Biochemist: The site on dihydrolipoamide dehydrogenase from Aerococcaceae mixes positively charged side chains with aromatic rings and exposed backbone. How does a small protein suit all of these at once? We start from a 68-residue minibinder.

Target: MKRRKNKYPVHLQPKTWYGLDPKFFQPYRKYVNREKPGICGTYVSAALLHSVIRLDRDYELDMDKLIQALRPLVDGRHFYPGTYYWDLVGGLNELLETDGHYRARWHWLSDPIVLKMLNDERPLPVIVGGLKPLGNHYGNHWLLAYRYGYNAEGKLFYRCYDNHGRIHAVVAASQTLPAVWLERI

Starting binder: RRFGRGDDEYRRRLRRRLERFKRRRPPSDVAELEAFIDELERDFQPDDPKTADILDDAEYRLEILRRQ

Computed backbone of the complex, before any changes:
């Protein structure tokens, strides 16, 4: 029975954050992207996959090995600077090909995906990205959204891991555009 | 304006707590710091990045204290 927590966020209540417990994301604080140029696509992809496996299978992958495996797949095989959603999806799916239980997907709007995944019976986090309107912009603002909430005026915000040691980064949904997430197969 | 009085009082109380943290040395006792973090999380509003920054800083300091 799934109807009681779908579709009706309680954004008018005090402490209006919904989704996953921030304490679950404490281990990701130590994984700080210090690369020049930055590889935040690698870090956010690793955090997504690592956290999904922890949530669904109660199993901890080796995060350092995961980062090393994803780096060439997400940030290491294109000639342009930065990371786009197709780099994230392509890199994740290549690693997931042999697993068979997940498929990385993307959507051009973040909010319907974040709400869908965090209101699910078994919630999962979602990658969201800032999008600059100019053509050569890269996704160096990839964030892992694990909570959402509305302010008193009804505006939607996400609480995120930011790839730089912060797990309480707050971003307005209106300042994000694409989503990348793992769909269960 | 639907939540005027309650929102104003809540925001003033939260602002006072944030000012205390900024002006004071953080607690050196693990239990006190844990309690402070729990209070921040309880009062944290979605549109408040300042509380987010303090929460991250307090949790970092807690981790340092636990390693001692």
């Amino acid at each position: 029975m799934k109807r009681r927590k779908n579709k009706y966020p309680v954004h008018l209540q005090p402490k209006t954050w919904y989704g996953l417990d921030p304490k679950f994301f404490q281990p990701y604080r130590k994984y700080v992207n210090r690369e020049k140029p930055g590889i935040c696509g690698t870090y956010v992809s690793a955090a997504l996959l690592h956290s999904v496996i922890r949530l669904d299978r109660d199993y901890e992958l080796d995060m350092d090995k995961l980062i090393q495996a994803l780096r060439p797949l997400v940030d290491g095989r294109h000639f342009y600077p930065g990371t786009y959603y197709w780099d994230l999806v392509g890199g994740l799916n290549e690693l997931l090909e042999t697993d068979g239980h997940y498929r990385a997907r993307w959507h051009w709007l973040s909010d319907p995906i974040v709400l869908k995944m965090l209101n699910d019976e078994r919630p999962l986090p979602v990658i969201v990205g800032g999008l600059k309107p100019l053509g050569n912009h890269y996704g160096n603002h990839w964030l892992l959204a694990y909570r959402y909430g509305y302010n008193a005026e009804g505006k939607l915000f996400y609480r995120c891991y930011d790839n730089h040691g912060r797990i309480h980064a707050v971003v307005a949904a209106s300042q994000t555009l694409p989503a990348v997430w793992l769909e269960r197969i | 304006r639907r939540f005027g009085r309650g929102d104003d009082e809540y925001r003033r109380r939260l602002r006072r707590r944030l000012e205390r943290f900024k002006r004071r040395r953080p607690p050196s006792d693990v239990a006190e710091l844990e309690a402070f973090i729990d209070e921040l999380e309880r009062d944290f509003q979605p549109d408040d990045p300042k509380t987010a920054d303090i929460l991250d800083d307090a949790e970092y300091r807690l981790e340092i204290l636990r390693r001692q």

Structural biologist: We can compare variants step by step, each built on and judged against the best design so far, which I call the reference. Every structure and every effect on binding here comes from computation, not experiment.

Biochemist: What does R2E + E59I do?

Structural biologist: It is predicted to bind more weakly. In the reference, binder Glu59 on helix 3 hydrogen-bonds to target Gln26 and His168 and forms a salt bridge with Arg29, while the binder's loop residue Arg2 has no steady partner. Isoleucine cannot make those polar bonds, which may explain the loss, but the variant cannot be placed reliably and the swaps come together.

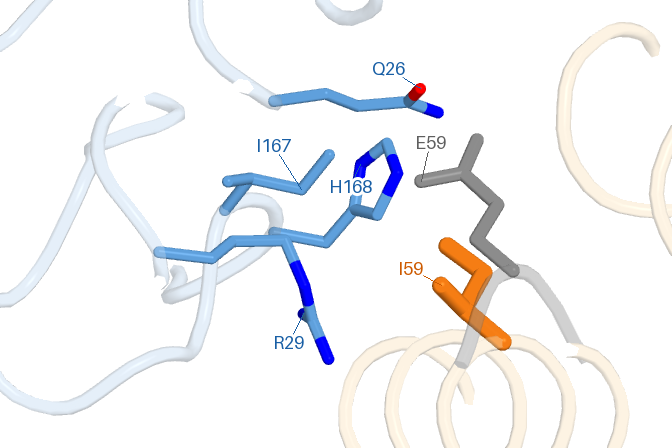
E59I beside target Gln26, Arg29 and His168, with the old side chain gray, the new one orange and target residues blue. Dashes in these pictures mark polar contacts in a single prediction; some don't hold up in repeat predictions, and the text doesn't count them.

Biochemist: And F44I + A52Q?

Structural biologist: Weaker binding is predicted again. Binder Phe44, in the loop before helix 3, rests against target Trp17, Arg159 and Val170, and Ala52 on helix 3 meets target His168. The variant's position is uncertain, so I can only infer that isoleucine replaces the flat ring poorly, or that glutamine is too bulky.

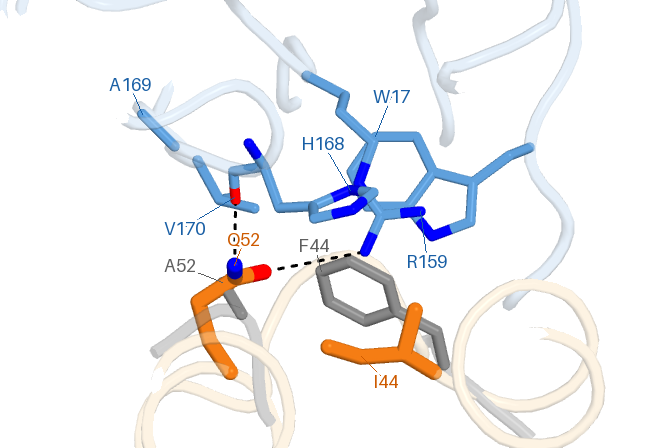
F44I + A52Q with target Trp17, Arg159, His168 and Val170.

Biochemist: What about Y60E?

Structural biologist: This variant is predicted to bind more tightly and becomes the reference. Binder Tyr60 on helix 3 has no lasting contact, whereas Glu60 forms a salt bridge with target Arg166. That arginine also gains a salt bridge to binder Asp57 and a hydrogen bond to the backbone of binder Asp53. The added negative charge seems to help gather it against the helix.

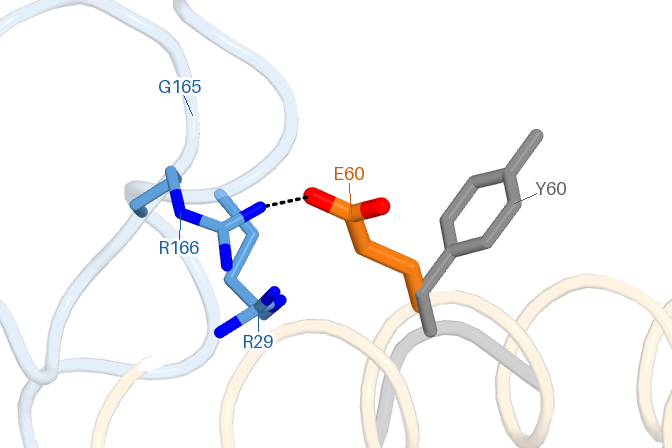
Y60E near target Arg29, Gly165 and Arg166.

Biochemist: How does Q45D fare?

Structural biologist: It is predicted to bind much more weakly. The binder's loop residue Gln45 lies against target Lys15, which the shorter aspartate hardly reaches. Its neighbors suffer too: Phe44 loses its backbone hydrogen bond to target Trp17, and Pro46 leaves target Lys15 and Gly149. Aspartate probably alters how the whole loop sits.

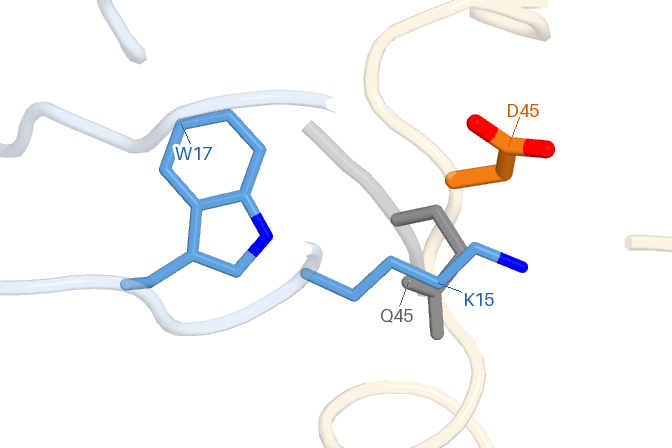
Q45D with target Lys15 and Trp17.

Biochemist: Take E41R + E63Q.

Structural biologist: The prediction is much weaker binding. Binder Glu41 on helix 2 forms salt bridges with target Arg147 and Arg159, both on strands, while Glu63 on helix 3 only grazes target Gln26 and Arg29. Repulsion between arginines is the natural suspect, though there is no dependable structure for this pair.

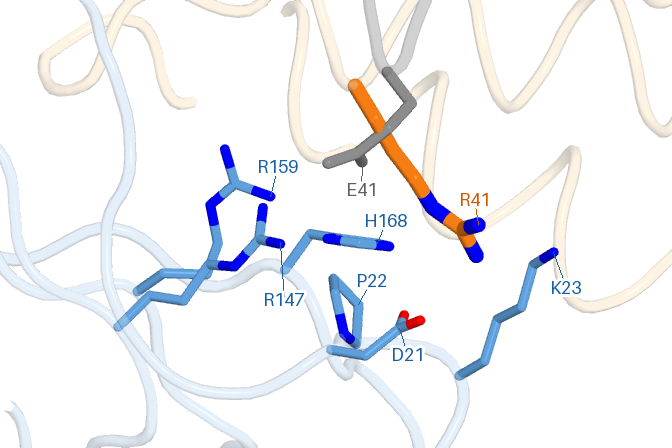
E41R near target Lys23, Arg147 and Arg159.

Biochemist: What happens with D47L + E63D?

Structural biologist: It too is predicted to bind far more weakly. In the binder's loop, Asp47 hydrogen-bonds to target Asn151 and lies against Phe157. Leucine cannot form that bond and merely brushes target Trp17 and Val170. The binder shifts, and its Phe44 loses both the Trp17 hydrogen bond and the Val170 contact. Binder Asp63 gains a salt bridge with target Arg29, apparently too little to offset a displaced loop.

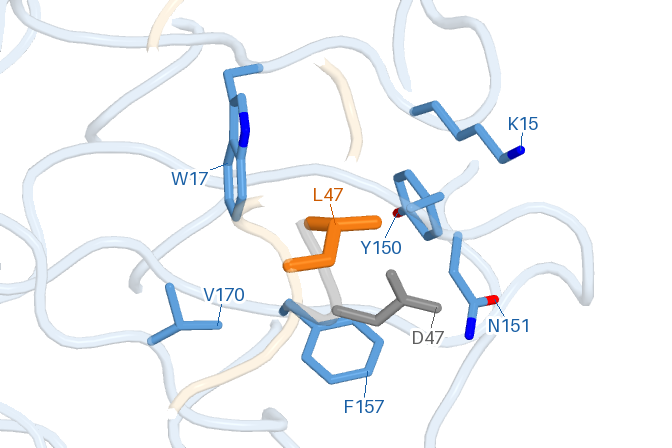
D47L with target Trp17, Asn151, Phe157 and Val170.

Biochemist: And Q45E + T51M?

Structural biologist: Tighter binding is predicted, so both swaps enter the reference. Binder Glu45 keeps glutamine's length and its contact with target Lys15, and the charge may suit that lysine, though no salt bridge appears. Position 51 on helix 3 has no steady contact before or after. Binder Glu59 settles against target Gln26, but Glu59 and Glu60 lose their salt bridges to target Arg29 and Arg166, respectively. The contacts don't really explain the gain.

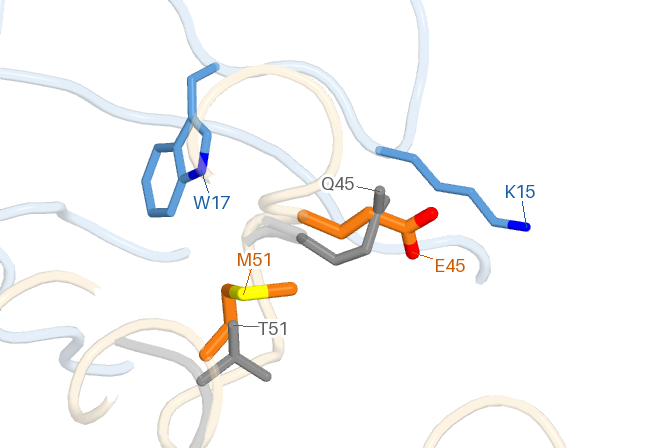
Q45E + T51M with target Lys15 and Trp17.

Biochemist: What does the step L55Y + D56L give?

Structural biologist: Much weaker predicted binding. Both positions are on helix 3, where Leu55 leans on target His168. Binder Asp56 pairs with target Arg29 and Arg166 and hydrogen-bonds to the backbone of Ile167 and His168. Leucine can supply none of those bonds, and tyrosine may crowd the histidine, but the variant has no trustworthy placement to tell us which matters.

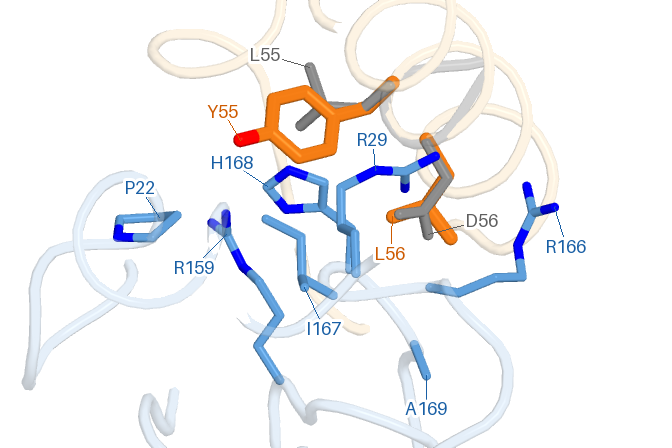
L55Y + D56L laid onto the reference pose, with target Arg29, Arg166, Ile167 and His168.

Biochemist: How about P46L + E60D?

Structural biologist: This pair is predicted to bind much more weakly. Binder Pro46 nestles among target residues including Trp17, Tyr150 and Phe157. Leucine reaches much the same surface, and binder Asp60 gains a salt bridge with target Arg29. However, binder Phe44 loses its hydrogen bond to Trp17, and Glu45 comes away from target Lys15. Proline's rigid ring may hold the loop in shape.

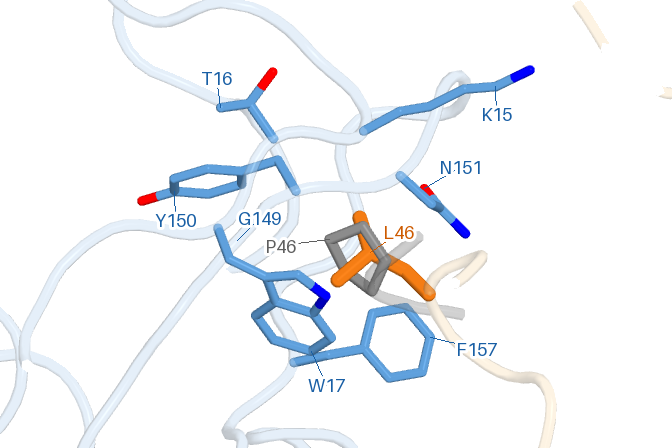
P46L among target Lys15, Trp17, Tyr150 and Phe157.

Biochemist: And E41G + E59D?

Structural biologist: Binding is predicted to be far weaker. Binder Gly41 offers only a backbone hydrogen bond to target Arg159 in place of glutamate's salt bridges. Binder Asp59 pairs with target Arg29 but lacks Glu59's hydrogen bonds to target Gln26 and His168. The binder moves, and its Asp56 lets go of the target backbone. Lost charge, shorter reach or both could be responsible.

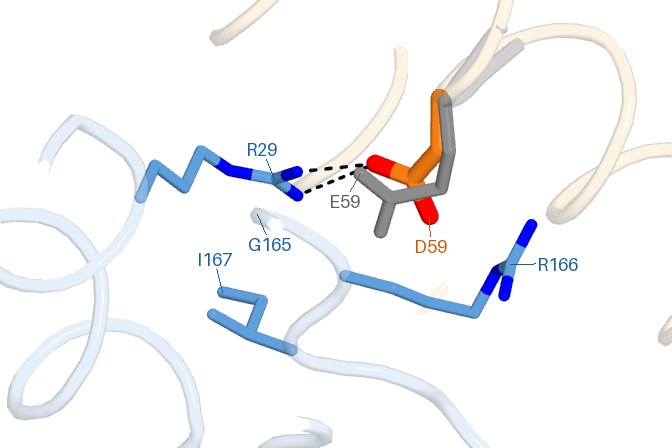
E59D with target Arg29, Arg166 and Ile167, the old binder laid onto the new pose.

Biochemist: What comes of E41D + F44W?

Structural biologist: It is predicted to bind much more weakly. Binder Asp41 still pairs with target Arg147 and Arg159, and Trp44 touches the same residues as phenylalanine. But its backbone hydrogen bond to target Trp17 disappears, as does binder Pro46's contact with target Tyr150. The fit seems to depend on size as well as chemical class.

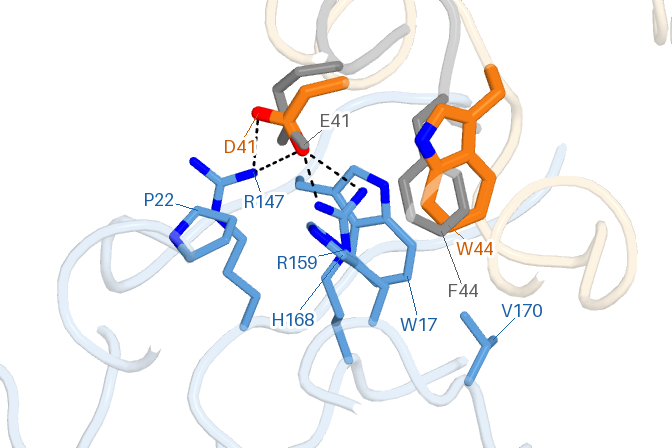
E41D + F44W with target Trp17, Arg147, Arg159 and Val170.

Biochemist: Consider E19R + E45D.

Structural biologist: Here too the prediction is much weaker binding. Position 19 on helix 1 has no steady contact either way. Binder Asp45 actually forms a salt bridge with target Lys15, yet binder Pro46 loses target Gly149, as it does with Q45D. That echo suggests aspartate suits this loop position poorly, though E19R could contribute.

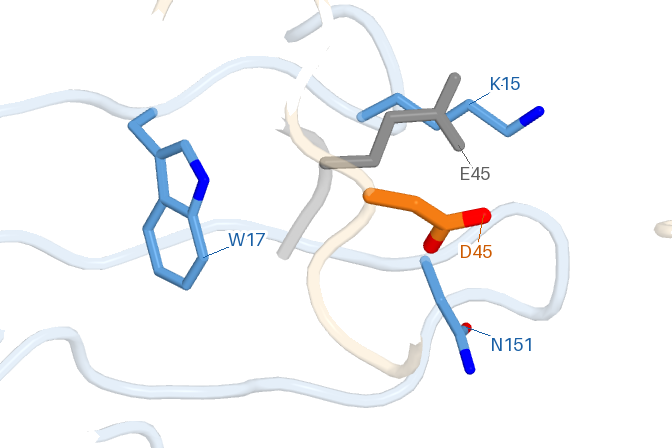
E45D near target Lys15, Trp17 and Asn151.

Biochemist: What does R5F do?

Structural biologist: Predicted binding is essentially unchanged, and the reference stays. In this loop near the binder's amino terminus, neither arginine nor phenylalanine steadily engages the target, which probably explains the indifference.

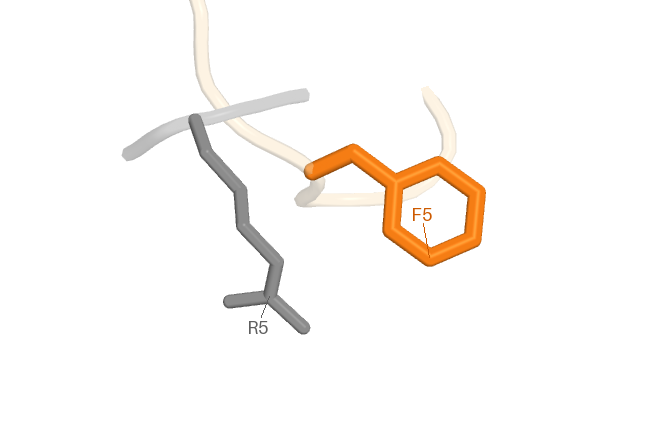
R5F, the old binder laid onto the new pose, with no target residue close enough to draw.

Biochemist: And A52G + L55I?

Structural biologist: The pair is predicted to bind more tightly and is carried forward. On helix 3, Gly52 only skims the target, as alanine does, and Ile55 keeps leucine's contact with target His168. Elsewhere, binder Pro49 meets target Val170, while target Arg29 gains a hydrogen bond to binder Asp56's backbone and regains its salt bridge with Glu59. Binder Asp38 loses a salt bridge to target Lys23, and Glu59 sits less snugly against target Gln26. The swaps may let the helix settle better, but neither can be credited alone.

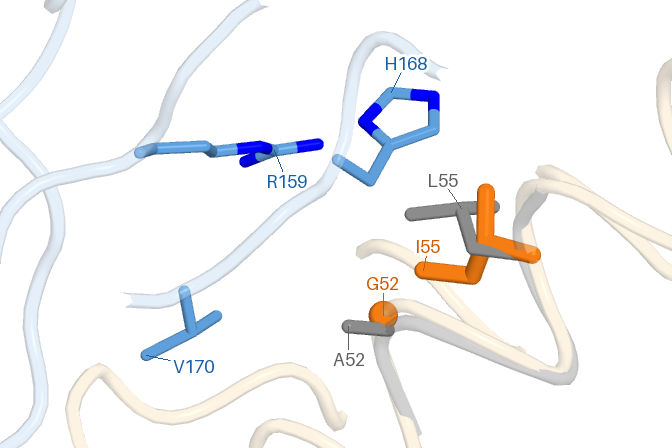
A52G + L55I with target Arg159, His168 and Val170.

Biochemist: How does D53P + E60R compare?

Structural biologist: It is predicted to bind more weakly. Binder Pro53 touches target Arg166 but lacks Asp53's backbone hydrogen bond to it, and proline may strain helix 3. Binder Arg60 hydrogen-bonds to the backbone of target Gly165, yet brings positive charge close to Arg29 and Arg166, plausibly repelling them. Binder Glu63 also loses its salt bridge with Arg29.

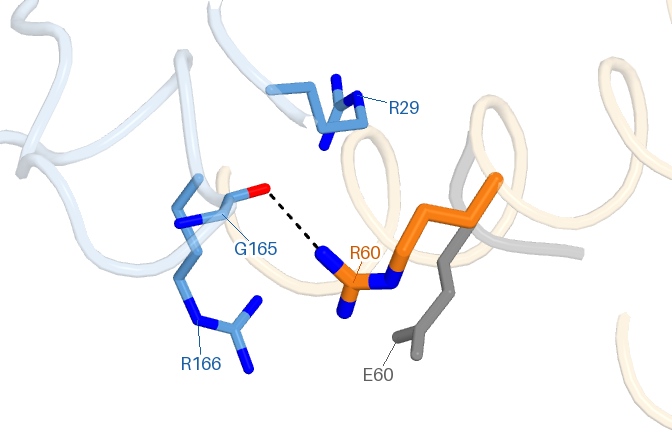
E60R near target Arg29, Gly165 and Arg166.

Biochemist: What about D47V + D48N?

Structural biologist: Much weaker binding is predicted. Binder Val47 still touches target Asn151 but loses the hydrogen bond and the Phe157 contact. Loop position 48 only brushes target Val170 either way, while binder Pro49 slips off it. Together with the step containing D47L, this suggests that position 47 needs a hydrogen-bonding group, although neither step isolates it.

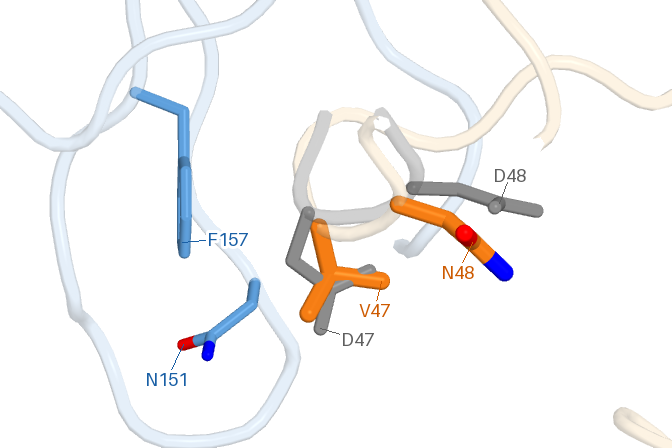
D47V + D48N with target Asn151 and Phe157.

Biochemist: And E41D + F44W on the present reference?

Structural biologist: Again it is predicted to bind far more weakly. Binder Asp41 now pairs with target Arg159 but misses Arg147. Binder Trp44 adds contact with target His168, yet once more lacks the backbone hydrogen bond to Trp17. Extra ring surface apparently doesn't compensate.

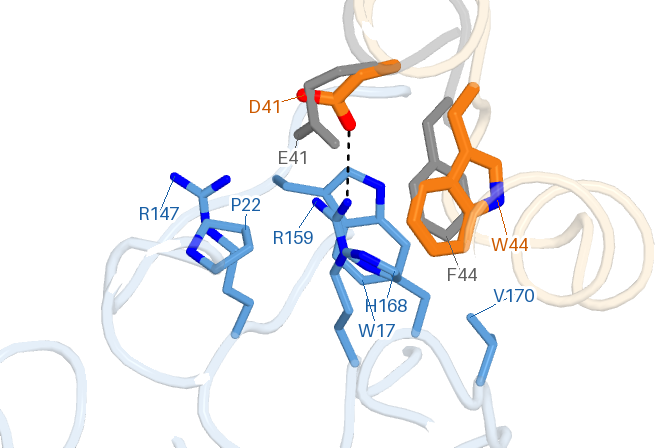
E41D + F44W with target Trp17, Arg147, Arg159 and His168.

Biochemist: What happens with E45P + D57T?

Structural biologist: The variant is predicted to bind more weakly. Binder Pro45 gives up target Lys15 and only grazes Trp17. On helix 3, Thr57 makes a hydrogen bond to target Arg166 where Asp57 makes a salt bridge, and that arginine also loses its hydrogen bond with binder Asp53 and its salt bridge with Asp56. Either site could account for the loss.

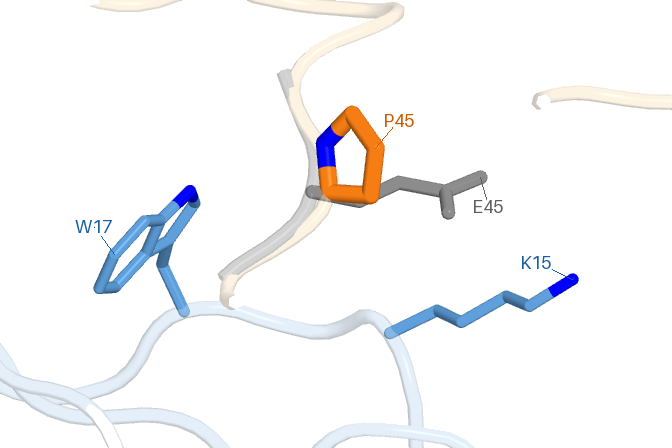
E45P with target Lys15 and Trp17.

Biochemist: Which design comes out best overall?

Structural biologist: The one carrying Q45E + T51M + A52G + L55I + Y60E. It is predicted to bind much more tightly than the start, with a confidently modelled interface.

Final binder: RRFGRGDDEYRRRLRRRLERFKRRRPPSDVAELEAFIDELERDFEPDDPKMGDIIDDAEERLEILRRQ

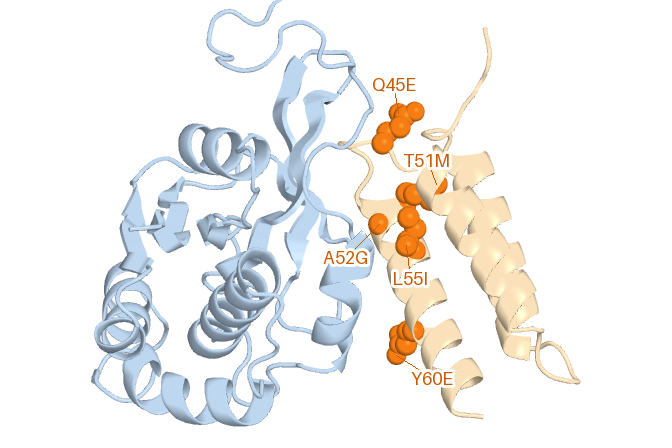
The final complex, target pale blue and binder pale orange, with side chains that differ from the start as orange spheres.

Biochemist: So what does this target want from a binder?

Structural biologist: The predictions favor acidic helices flanking a precisely shaped loop. On the binder's helix 2, they favor Glu41, reaching target Arg147 and Arg159. In the loop, they favor Phe44 and Pro46 against target Trp17, a glutamate-length side chain at 45 beside target Lys15, and Asp47 bonded to target Asn151. On helix 3, Asp56, Asp57, Glu59 and Glu63 answer target Arg29 and Arg166, with Asp56 also holding the target backbone. Glutamate is preferred to tyrosine at 60, although its own salt bridge doesn't persist, and Gly52 with Ile55 suits the surface by target His168.

The predictions argue against positive charge facing the target's arginines, hydrophobic replacements for hydrogen-bonding acids, aspartate at 45, and swaps that cost the backbone hydrogen bond to target Trp17. Most of this rests on paired swaps, so individual positions carry some doubt, but the favored side chains match the site in length and shape as well as charge.